# Fitting a minibinder to a DUF4145 domain

This site on a DUF4145 domain-containing protein from Gammaproteobacteria poses a mixed chemical problem. Small and hydrophobic side chains lie between acidic residues and a cluster of arginines, so a binder must cover nonpolar surface while giving the charges suitable partners. The starting design is a helical minibinder of 94 residues.

Target sequence: MITHDTYSSTMFRFNDGNREKSVLALLVDSITCPRPTCREYAIKARLHTYDSSKDSLGKELGRWQLRPNSSAKVFPDYIPKPIREDYEEACLIRDLSPKAAATLARRCLQGIIRDFWGISKARLVDEINDLKGVIDQATWEAIDAVRSIGNIGAHMERDINLVIEVEPEEAQLLIGLIEVLLKDWYIARHERQAHLQQIVALAKSKKPAAT

Starting binder: SEALLEYAERLFMRDPRQDAPEEDKKKVKKLKKELVKVSREFYNGKISLEEAYKKFGEIFNKAEEKEKDEIEDSISIFAYLLQEVAKEMEAANQ

Every structure and binding outcome here comes from computation rather than experiment. Each mutant is built on the running best and compared with it, and all changes are in the binder.

## 1. L5F + A8V

Leu5 and Ala8, in the first helix, make no lasting target contact. Predicted affinity increases, and the mutant becomes the running best. Val8 grazes target Ile93, while Phe5 stays out of contact. A little extra hydrophobic packing may help, but neither change can be credited alone.

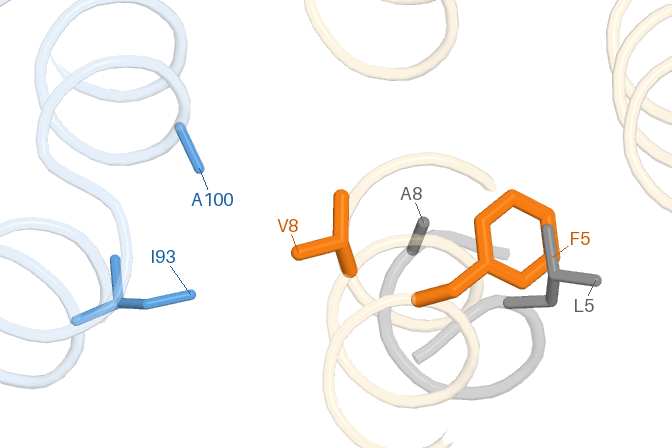
A8V and L5F near target Ile93 and Ala100, with old side chains in gray, new ones in orange and target residues in blue. In every panel, a dashed line is a polar contact in that particular model; only those that persist from model to model count as bonds in the text.

## 2. L11F

Leu11, in the first helix, rests against target Glu89, and its backbone hydrogen-bonds to target Arg107. The mutant is a poorer predicted binder. Phe11 keeps Glu89 and reaches target Leu104 but loses the hydrogen bond, perhaps because the ring displaces the backbone.

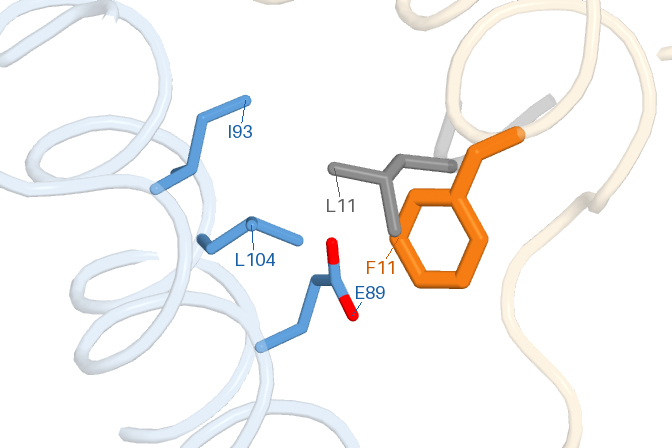
L11F with target Glu89, Ile93 and Leu104.

## 3. E6K + S76T

Glu6, in the first helix, has no regular target partner, and Ser76, in the fourth, lies against target Ile152. Predicted affinity is lower. The modelled arrangement is too uncertain to show contacts, and this pair alone cannot separate the charge reversal from the added methyl group.

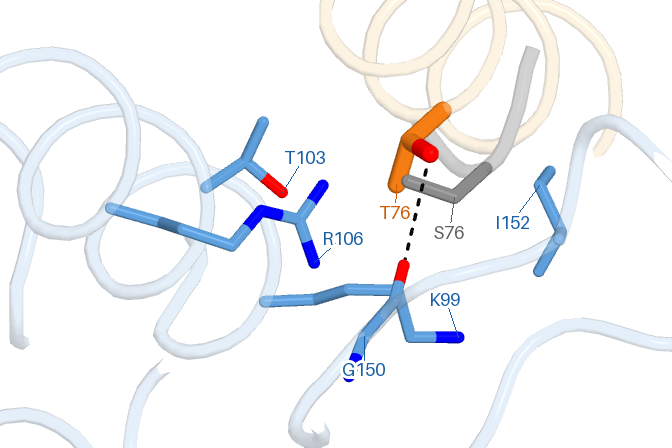
S76T with target Lys99, Thr103, Arg106, Gly150 and Ile152.

## 4. L4Q + I77F

Leu4, in the first helix, brushes target Ile93 and Leu96. Ile77, in the fourth, meets target Lys99, Ala100 and Thr103. Together the changes are predicted to destabilize the complex. Gln4 loses its light contacts, Phe77 trades Lys99 for target Leu104, and binder Tyr7 gains packing on target Glu89. Either lost hydrophobic coverage or the bulky ring could be responsible.

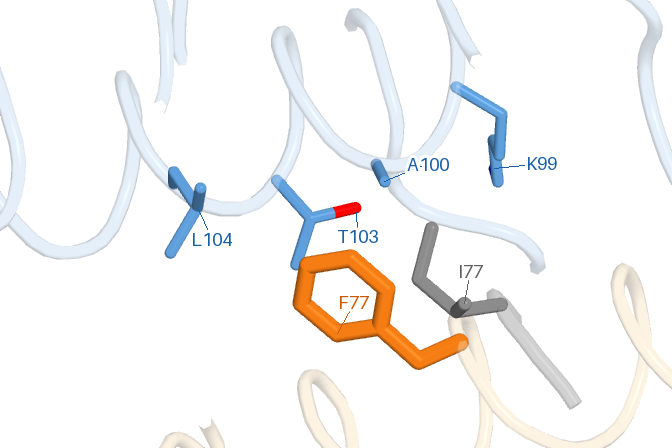
I77F with target Lys99, Ala100, Thr103 and Leu104.

## 5. D73V

Asp73, in the fourth helix, touches target Thr103 and forms a salt bridge with target Arg106. The mutant is expected to be a weaker binder, and it has no reliable pose. Valine cannot pair with arginine, so the missing charge is a likely cause.

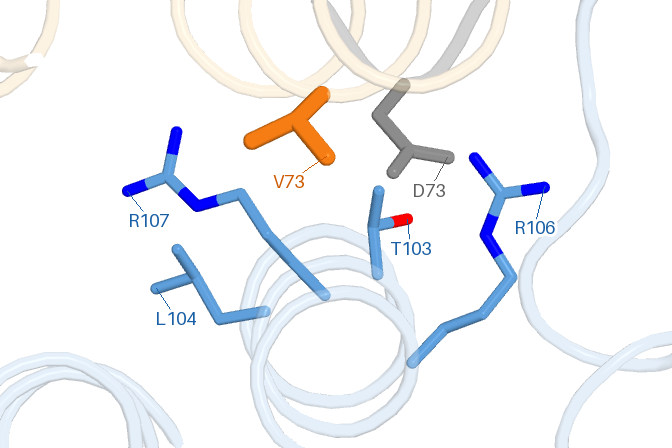
D73V with target Thr103, Leu104, Arg106 and Arg107.

## 6. Y53L + E72I

Tyr53, in the third helix, covers target Ile160 and Val163. Glu72, in the fourth, pairs with target Arg123, contacts target Asn151 and Gly153, and hydrogen-bonds to the Gly153 backbone. Predicted affinity decreases sharply, and the binder's placement becomes uncertain. Removing the aromatic ring, the carboxylate or both could account for this.

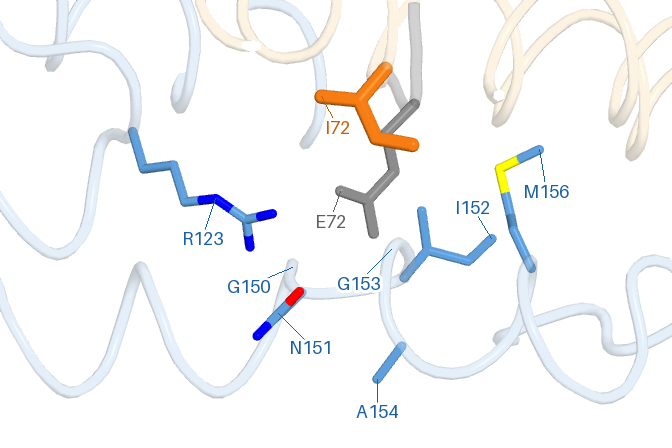
E72I with target Arg123, Asn151, Gly153 and their neighbors.

## 7. K68N

Lys68, in the fourth helix, lies along target Arg123. Predicted affinity is much lower, with no dependable model of the complex. Asparagine may be too short to replace lysine's aliphatic stem, and it favors helices less, but one packing contact hardly explains so large a drop.

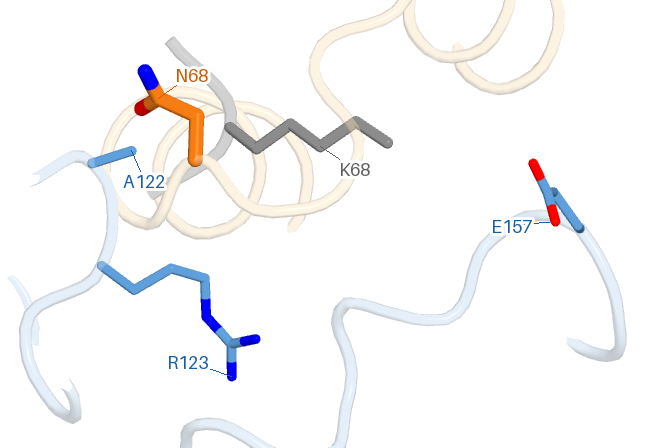
K68N with target Ala122, Arg123 and Glu157.

## 8. S76T

Ser76, beside target Ile152, now changes alone. The result is a poorer predicted binder whose pose is unresolved. Threonine is therefore unfavorable even without E6K, possibly because its branch fits badly at this point on the helix.

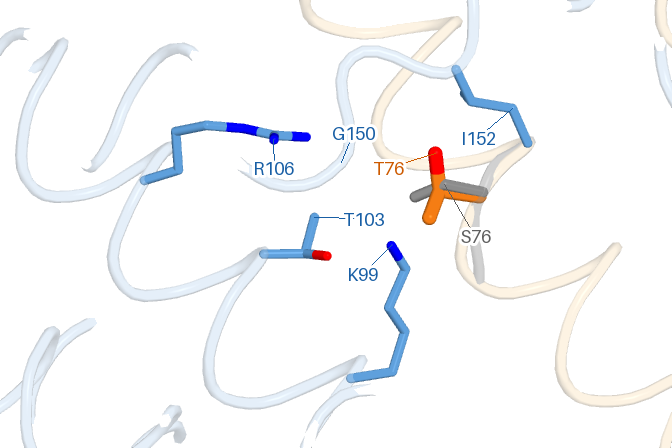
S76T laid onto the earlier design's pose, with target Lys99, Thr103, Arg106, Gly150 and Ile152.

## 9. D69W

Asp69, in the fourth helix, sits against target Arg123, forms a salt bridge with it and hydrogen-bonds to the backbone of target Leu124. The change is predicted to destabilize the complex severely. No trustworthy pose emerges, but a large neutral indole seems ill suited to replace a compact, charged hydrogen-bond acceptor.

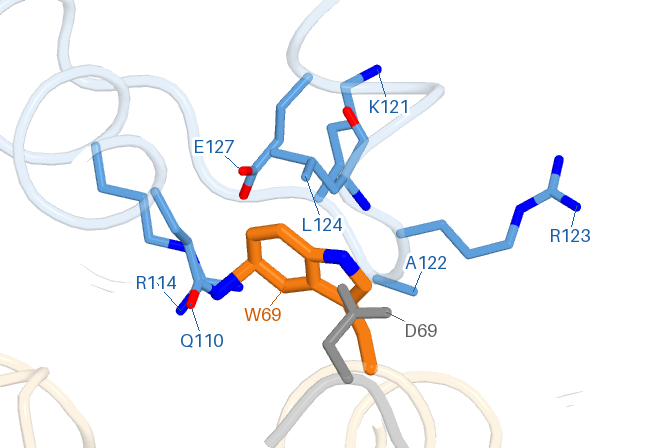
D69W with target Gln110, Arg114, Arg123, Leu124 and their neighbors.

## 10. Y7F + V8W

In the first helix, Tyr7 hydrogen-bonds to target Glu89 and leans on target Ile93, which binder Val8 just reaches. Predicted affinity decreases, and the new contacts cannot be read with confidence. Phe7 lacks the hydroxyl for that bond and Trp8 may crowd the surface, so either could contribute.

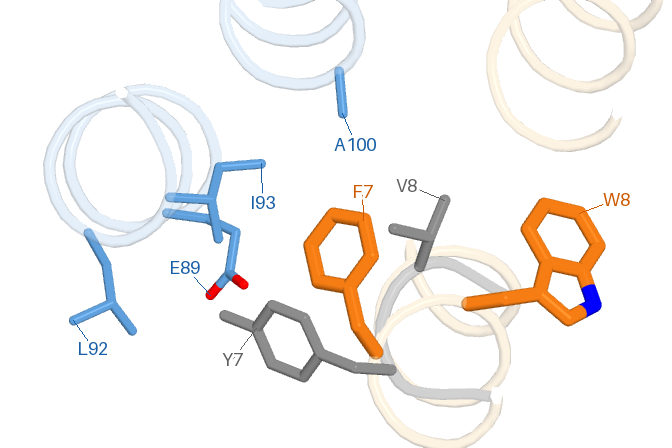
Y7F and V8W with target Glu89, Leu92, Ile93 and Ala100.

## 11. I77V

Ile77 contacts target Lys99, Ala100 and Thr103, and valine is one carbon smaller. Predicted affinity is much higher, making this mutant the running best. Val77 keeps Ala100 and Thr103 but releases Lys99. Elsewhere, binder Phe12 gains target Ala100, and binder Asp69 gains a hydrogen bond to target Gln110. The smaller side chain probably lets the helices settle more snugly, which also fits the earlier result with Phe77.

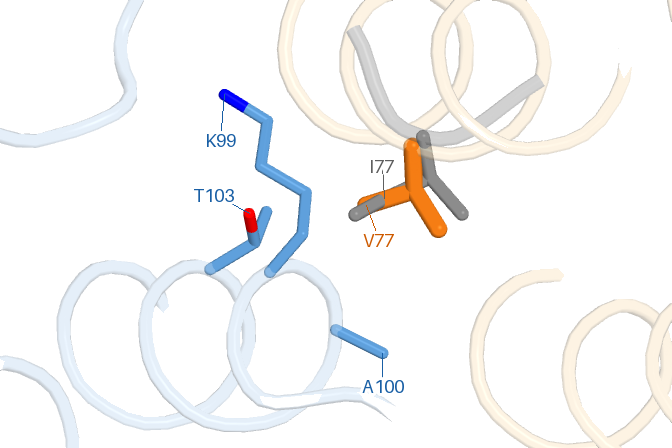
I77V with target Lys99, Ala100 and Thr103.

## 12. S76T

Ser76, now next to binder Val77, still touches target Ile152. This mutant is expected to be a weaker binder. Thr76 exchanges Ile152 for target Lys99 and hydrogen-bonds to the backbone of target Gly150. Binder Leu49 gains target Ile160, but binder Phe12 loses target Ala100. The methyl group may shift the binder enough to outweigh the new contacts.

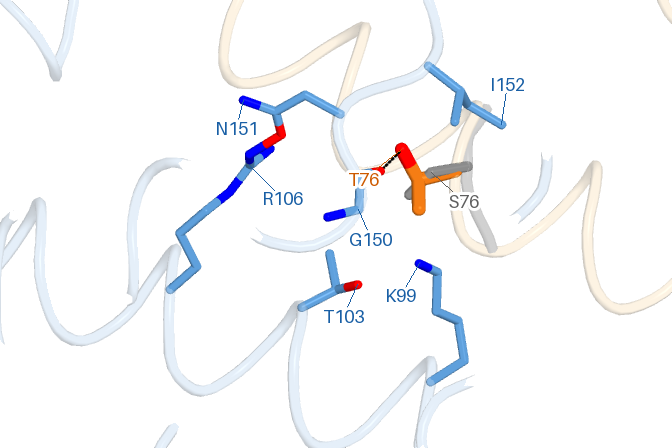
S76T with target Lys99, Thr103, Arg106, Gly150, Asn151 and Ile152.

## 13. L35F + V77I

Leu35, in the second helix, has no consistent target contact, while Val77 sits on target Ala100 and Thr103. The mutant is a far poorer predicted binder, and its position on the target is doubtful. Restoring isoleucine plausibly undoes the earlier gain, though Phe35 may also disturb the binder's own packing.

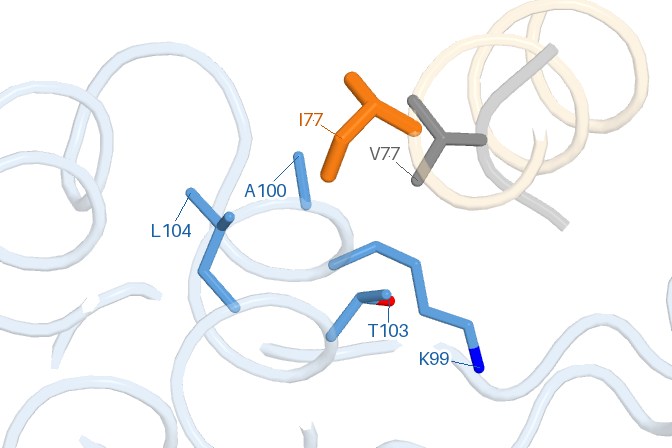
V77I with target Lys99, Ala100, Thr103 and Leu104.

## 14. E6K

Glu6 makes no sustained contact with the target. Predicted affinity is essentially unchanged, and the running best stands. Lys6 finds no partner either, which suggests that charge matters little here.

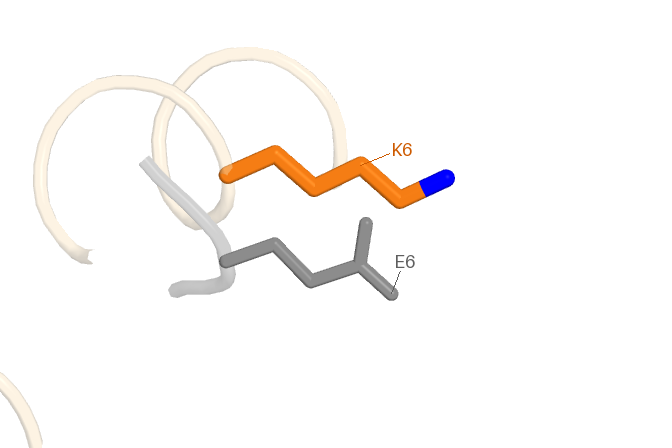
E6K, with no target residue close enough to be drawn.

## 15. A20P + S76T

Ala20 lies in a loop without a stable target contact, and Ser76 rests on target Ile152. Predicted affinity decreases steeply. Pro20 stays off the target, while Thr76 keeps Ile152 and adds target Lys99. Binder Phe12 again loses target Ala100, and binder Tyr53 and Tyr80 both lose target Val163. A threonine-induced shift again seems plausible, and proline may compound it by constraining the loop.

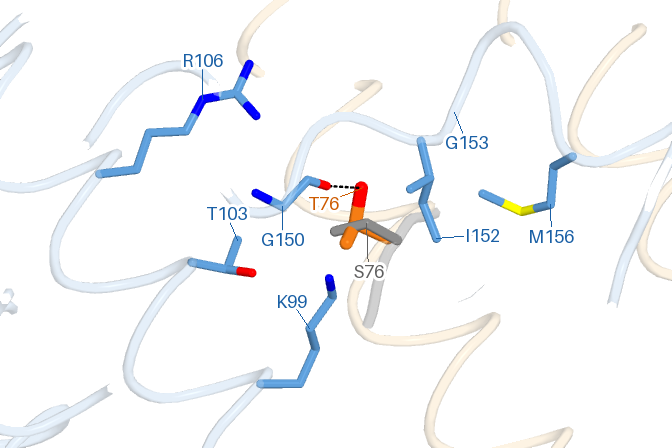
A20P + S76T, shown at Thr76 with target Lys99, Ile152 and their neighbors.

## The overall best design

Mutant 11 carries L5F + A8V + I77V. Its predicted affinity is much higher than that of the starting design, and its interface is modelled with confidence.

Final binder: SEALFEYVERLFMRDPRQDAPEEDKKKVKKLKKELVKVSREFYNGKISLEEAYKKFGEIFNKAEEKEKDEIEDSISVFAYLLQEVAKEMEAANQ

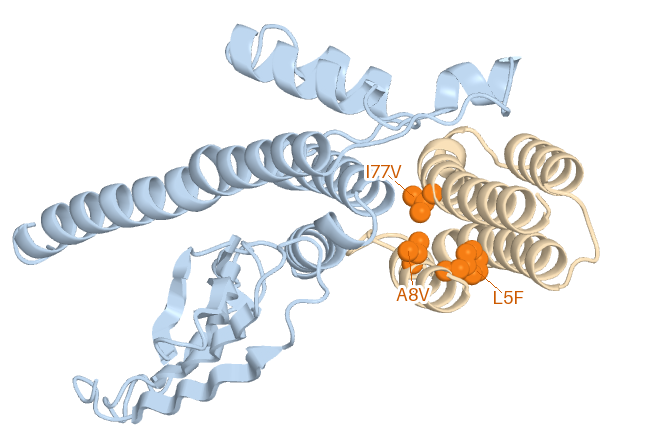
The final complex, with the target pale blue, the binder pale orange and side chains that differ from the start as orange spheres.

## What this target wants

The predictions favor an interface centered on the binder's fourth helix. Asp69 and Asp73 supply short acidic side chains for target Arg123 and Arg106, supported by binder Glu65 and Glu72 at target Arg123 and binder Glu70 at target Arg107. Binder position 68 prefers lysine to asparagine. Close by, small side chains are favored: serine at binder position 76 against target Ile152, and valine at 77 against target Ala100 and Thr103.

Around this center, the modelled binder uses Tyr7's hydroxyl and Leu11 at target Glu89, Phe12 over target Ala100 and Leu104, and Arg14 against target Glu85 and Asp86. Binder Tyr53 and Tyr80 cover target Val163. Support for these tyrosines, Phe12, Arg14 and the glutamates comes from contacts or paired changes only.

Within the binder, the predictions argue against hydrophobic replacements for Asp69 and Asp73, phenylalanine at 11, threonine at 76 and added bulk at 77, while position 6 tolerates either charge.